The target is a DinB-like domain-containing protein from Paenibacillaceae.

Target sequence: MSSEQIRDYLNTYDQLAQALEDLTEEQLKWKAAPASWSVTEVLAHLADHSIVVSFRIRDILADTEVQLPAFHQDAWVSGQHSNSGHAADSLELFRSLLHYNGLLFNRLSAGEWEKSGINFKGEVVSVTDIVRSFTAHVQTHLAQIERIKQGAAVFH

Starting minibinder: MDEEDLRKAFALYFRLAEIFDKALDGEDEDLEDLFKGENGEFIKELIKKALSYFEKYKGSNEVANEAKERLKKMLEAFEKGDKEKFLKIFNGQ

Here is the predicted structure of the unmutated complex.
Amino acid sequence: MSSEQIRDYLNTYDQLAQALEDLTEEQLKWKAAPASWSVTEVLAHLADHSIVVSFRIRDILADTEVQLPAFHQDAWVSGQHSNSGHAADSLELFRSLLHYNGLLFNRLSAGEWEKSGINFKGEVVSVTDIVRSFTAHVQTHLAQIERIKQGAAVFH
Amino acid sequence: MDEEDLRKAFALYFRLAEIFDKALDGEDEDLEDLFKGENGEFIKELIKKALSYFEKYKGSNEVANEAKERLKKMLEAFEKGDKEKFLKIFNGQ
């Protein structure tokens, strides 16, 4: 894994923090429809996704040979009543996991980056693949956050 | 009345967006299916319906006009079968 890719991983906090800048609690909790996510719920999802990714990486490095867990995003967001929480708390956890995982990433050898597990679809995925996918996943949700912010601005 | 048309337009736009956000999340294997068959026809009709409500809105709200233009470009890419261009436009690229 290149230093640039690790830097992109770590920089996802600043991108999210900037995206949330100047939003009121009302804007953070706004939902376009009952089945839609608020910004608050997106941030909860990102924190939960980082928990699952952190587990998957550690399981690979530990050579458990256990199939990597699936992530049930809608069920997790609803089951945790995520819109009753605060986006700032989710963002704080997200930042802490980036830091903790960043320390781990800086200790990995080239061989360890290429260690692999079997994901829930039966596919072989390396630690490198997982970290690259994490960064891309955050970009998708940054675009989602911008769309929600646009809707909230139109409807207050 | 203009607000009601905008509400319907954005509700459909967000429904469309959520379908693709879930498919792009990597935990869902339906992305390719969204561009073909009955699923593809459903997506195309959803875009067209959202655009119909945006066209009824006669105000000057820049956010609404930007969403309308993005949806137009998405529909063009979808009808050409250009999945890569569709996703770039959807993600704001």

Nothing here is measured: all structures and effects on binding are model predictions.

The E3I mutant appears to have about the same predicted affinity as the template (the best design so far, here the starting one). Glu3, in the binder's first helix, has no stable partner, whereas isoleucine lies against target Phe155. This hydrophobic contact apparently adds little, and the template stays.

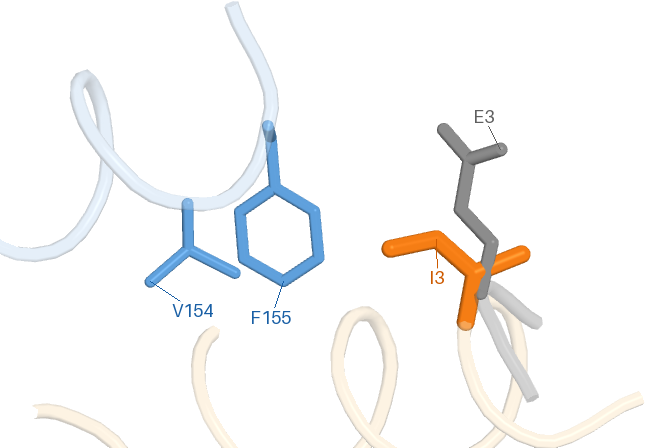
E3I near target Val154 and Phe155, with the old side chain gray, the new one orange and target residues blue. Here and below, any dashes link polar atoms that lie close in one sampled model; some don't hold up in repeat predictions, and the text doesn't count them.

The binder is modified through E18R/N61Y, and its predicted affinity holds roughly steady. Position 18 trades a hydrogen bond to target Ser36 for packing on Trp37, a hydrogen bond to Gln73 and a salt bridge with Asp74. The binder's loop residue Tyr61 settles against target Val154, while binder Phe10 loses that contact. Gains and losses may cancel; neither substitution is kept.

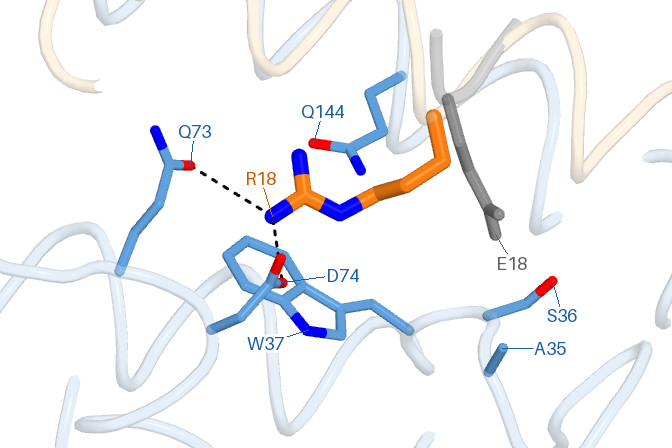
E18R with target Ser36, Trp37, Gln73 and Asp74.

By the model's reckoning, E18L/F90Q binds more weakly than the template. Leu18 cannot hydrogen-bond to target Ser36 and only grazes Ala35 and Gln144. In the binder's fifth helix, Gln90 keeps the backbone hydrogen bond to target Arg147 but loses the ring's packing against it. The binder shifts position, and either substitution could be responsible.

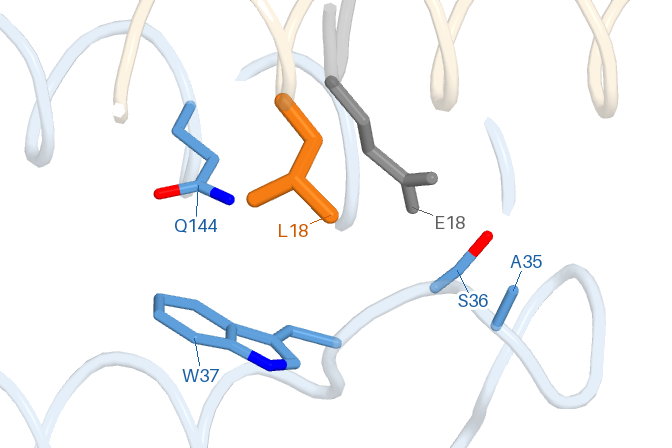
E18L with target Ala35, Ser36, Trp37 and Gln144.

F10S/F14L probably leaves the binder holding the target far less tightly in the model. In the template's first helix, Phe10 covers target Val154 and Phe155, and Phe14 meets Trp30, Ala32, Arg147 and Gly151. The mutant has no reliable placement on the target. Removing both rings plausibly costs too much hydrophobic surface, though their shares cannot be separated.

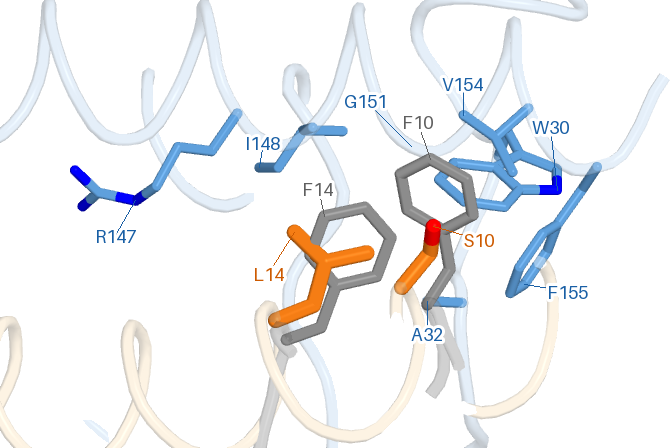
F10S/F14L with target Trp30, Ala32, Arg147, Val154 and Phe155.

The F10Y mutant's predicted affinity is higher than the template's. Tyrosine keeps the contacts with target Val154 and Phe155 and also reaches Gly151, whose lack of a side chain leaves room for a ring. Binder Phe14 moves from target Gly151 to Ile148, and binder Glu18 gains a hydrogen bond to the target's Trp37 backbone. The first helix seems better seated, and this mutant becomes the template.

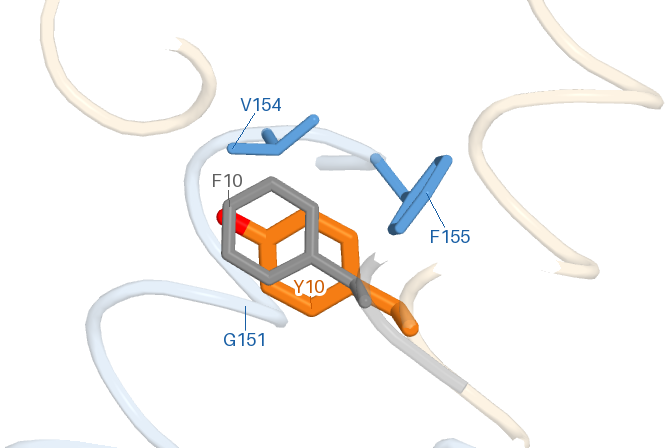
F10Y with target Gly151, Val154 and Phe155.

With F14K, predicted affinity falls sharply. Binder Phe14 sits among target Trp30, Ala32, Arg147 and Ile148, and with lysine there the model finds no convincing complex. A positive charge is presumably unwelcome in a largely hydrophobic site beside an arginine.

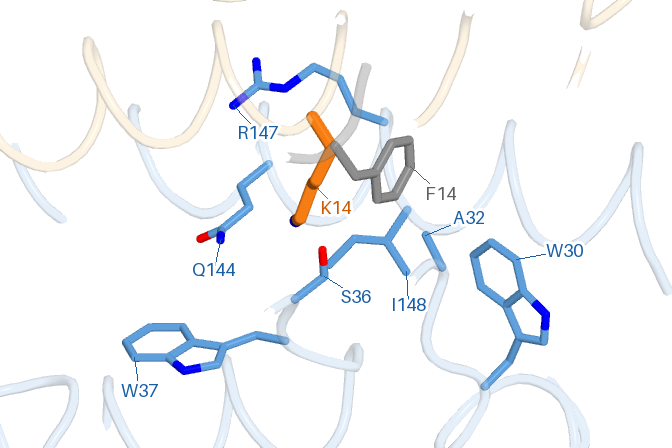
F14K with target Trp30, Ala32, Arg147 and Ile148.

The model rates L6K/D21Y a much weaker binder than the template. Binder Leu6 rests on target Val154 and Phe155, while Asp21, farther along the same helix, hydrogen-bonds to target Gln144 and forms a salt bridge with Arg147. The mutant cannot be placed with confidence. Putting a charge on the hydrophobic patch and removing the salt bridge could each contribute.

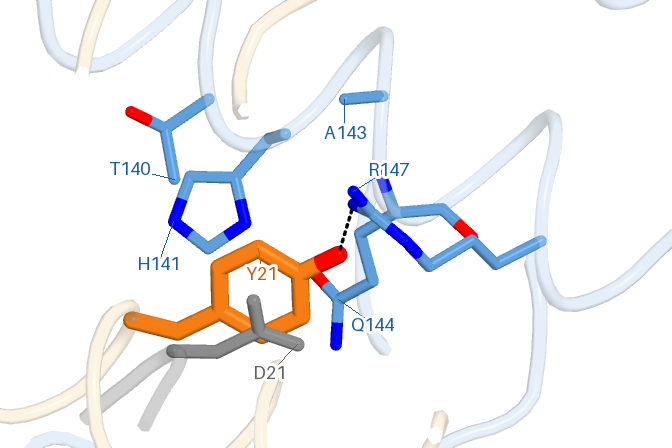
D21Y with target Thr140, Gln144 and Arg147.

L6W/N91W is expected to leave the binder less tightly bound. Trp6 touches target Val154 but loses Phe155, and Trp91 reaches target Thr140, where asparagine only brushed Ala143. The binder shifts: its Glu3 and Arg7 leave target Phe155, and its Tyr10 leaves Gly151 while gaining a hydrogen bond to Gln150. The added bulk may unseat the first helix.

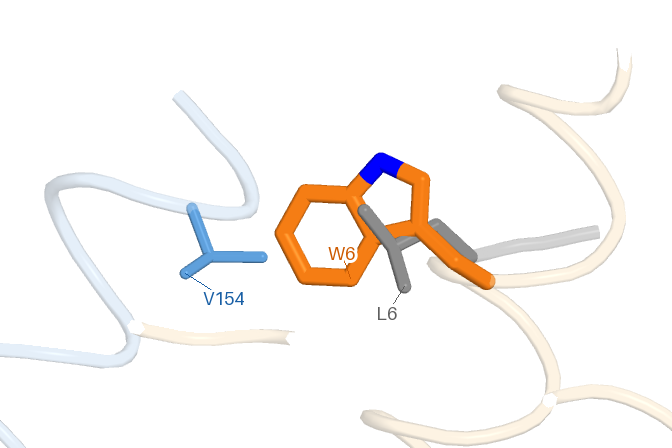
L6W beside target Val154, with the old binder laid onto the new pose.

The A17W mutant's computed affinity is far below the template's. Alanine and tryptophan at this first-helix position both contact target Arg147, but the mutant also brings binder Arg70 close to that arginine. Crowding by the large ring and repulsion between like charges are plausible causes.

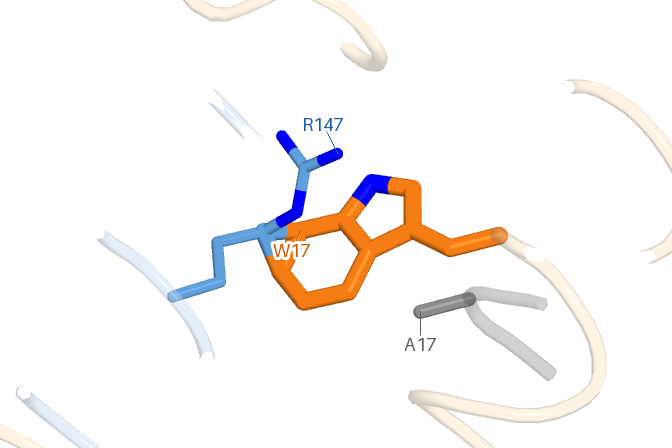
A17W beside target Arg147.

The binder is changed by Y10F/D25L, and its predicted affinity drops steeply. Phe10 retains tyrosine's partners, although it reverses an earlier gain. Binder Asp25 hydrogen-bonds to target His137 and His141, whereas leucine merely lies against them and Thr140. Covering polar histidines without bonding to them is probably costly, but this substitution is not tested alone.

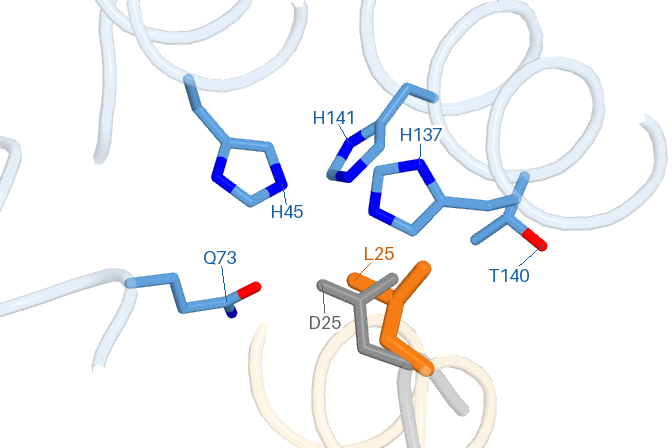
D25L with target His45, His137, Thr140 and His141.

According to the model, L6M is a far weaker binder than the template. Methionine touches target Val154 and Phe155 just as binder Leu6 does, so the contacts do not explain the drop.

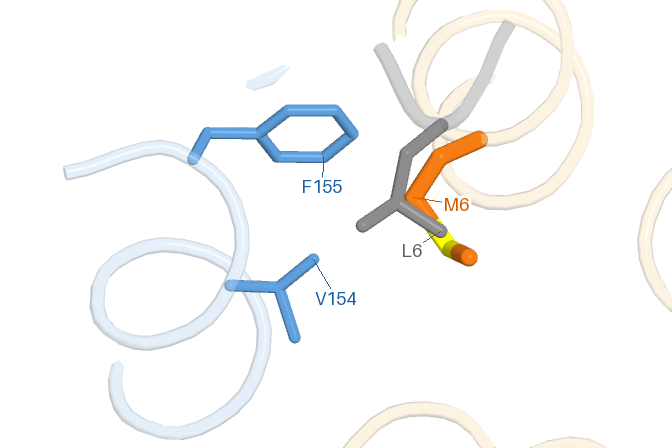
L6M with target Val154 and Phe155.

Y10F/L12I probably loosens binding, as modelled. Binder Phe10 holds target Val154 and Phe155 but loses Gly151, and position 12 has no lasting target contact with either side chain. Undoing F10Y is the likelier cause, though isoleucine, which favors helices less than leucine, could matter too.

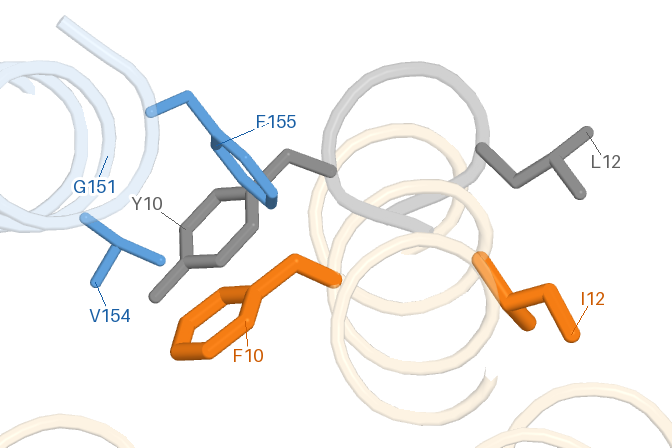
Y10F/L12I with target Gly151, Val154 and Phe155.

The F14Y/G26E mutant seems, in prediction, to have much lower affinity than the template. Binder Tyr14 gains hydrogen bonds to the target backbone at Arg147 and Gly151 but leaves Trp30. In the loop after the binder's first helix, Glu26 bonds to target His49 and Arg56, replacing glycine's backbone hydrogen bond to Lys121. The new polar contacts may not repay the loss of the tryptophan contact or of glycine's flexibility.

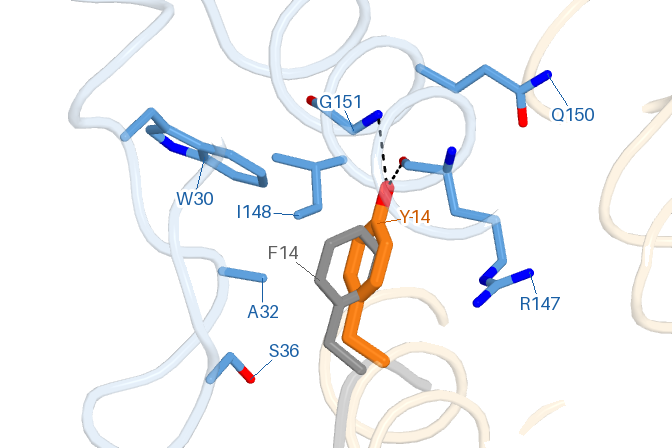
F14Y with target Trp30, Ala32, Arg147 and Gly151.

When the binder is modified through E3I/F14L, its predicted affinity rises. Ile3 replaces glutamate against target Phe155, and Leu14 keeps Trp30 and Arg147 while releasing Ala32 and Ile148. Binder Ala11 now reaches target Ala32, and binder Tyr10 hydrogen-bonds to the target's Arg147 backbone. The smaller leucine may let the helix settle closer, but E3I's earlier neutral result came on a different template, so credit stays shared. The earlier F10S/F14L loss now points toward Ser10. This mutant becomes the template.

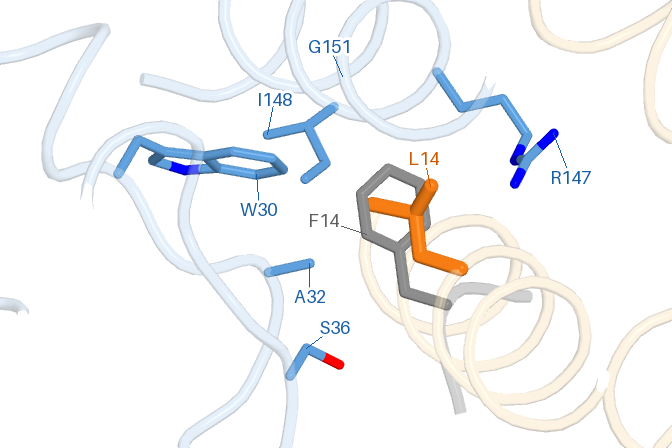
F14L with target Trp30, Ala32, Arg147 and Ile148.

By the model's estimate, Y10F/V63I binds far more weakly than the template. Without its hydroxyl, binder residue 10 loses the hydrogen bond to the target's Arg147 backbone. Ile63, in the binder's fourth helix, keeps valine's contact with target Gln150 and adds Val154. Farther away, binder Lys22 and Asp28 lose their hydrogen bonds to target Gln73. Every mutant carrying Y10F has scored below its template, which implicates the missing hydroxyl.

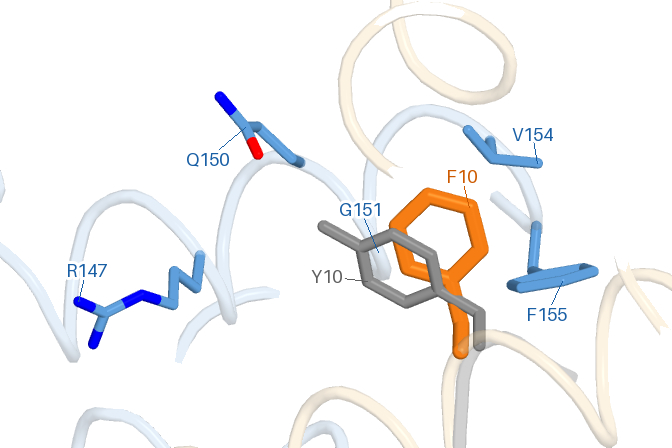
Y10F with target Arg147, Gly151, Val154 and Phe155.

A17T/V63I probably tightens binding in the model. Binder Thr17 preserves alanine's packing on target Arg147 and adds a hydrogen bond to it, with far less bulk than tryptophan. Binder Ile63 touches target Gln150, as valine does. Binder Glu18 gains a hydrogen bond to target Gln144, although it also nears the like-charged Asp74. Threonine's new bond is an appealing explanation, but neither substitution is isolated. Both are kept.

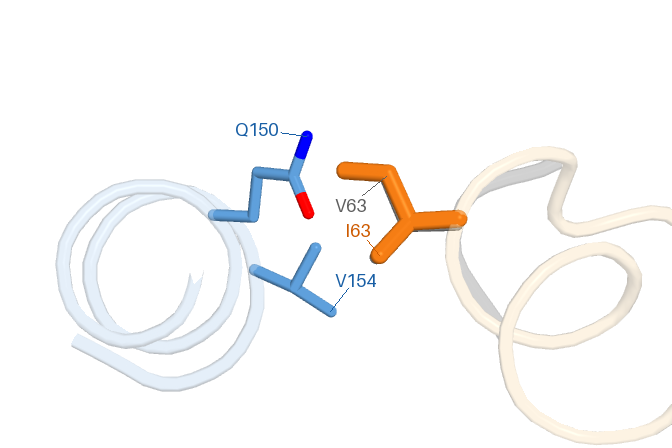
V63I with target Gln150 and Val154.

This mutant, E3I/F10Y/F14L/A17T/V63I relative to the start, is the best overall and is predicted to bind far better than the starting design.

Final sequence: MDIEDLRKAYALYLRLTEIFDKALDGEDEDLEDLFKGENGEFIKELIKKALSYFEKYKGSNEIANEAKERLKKMLEAFEKGDKEKFLKIFNGQ

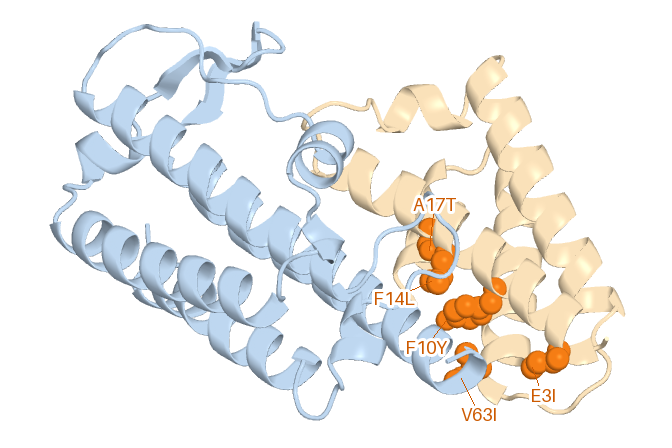
The final complex, with the target pale blue, the binder pale orange and side chains that differ from the start as orange spheres.

The predictions favor a binder whose first helix carries the interface, hydrophobic at one end and polar at the other. Binder Ile3, Leu6, Arg7 and Tyr10 gather around target Phe155, with tyrosine preferred to phenylalanine at position 10, where it can also bond to the target's Arg147 backbone. Position 14 suits a nonpolar side chain, leucine or phenylalanine, against target Trp30. Target Arg147 is best met by a small residue at binder position 17, such as threonine, and a salt bridge from Asp21. At the polar end, the best design retains Asp25 against target His45, His137 and His141, Gly26 at Lys121, and salt bridges from Lys22 and Glu27 to target Asp74 and Arg56. Binder Ile63 adds a peripheral contact with target Gln150.

The clearest substitutions to avoid are lysine at 14, tryptophan at 17 and methionine at 6. With less certainty, since they appear only in pairs, the predictions also disfavor serine at 10, lysine or tryptophan at 6, tyrosine at 14, and replacing Asp21, Asp25 or Gly26.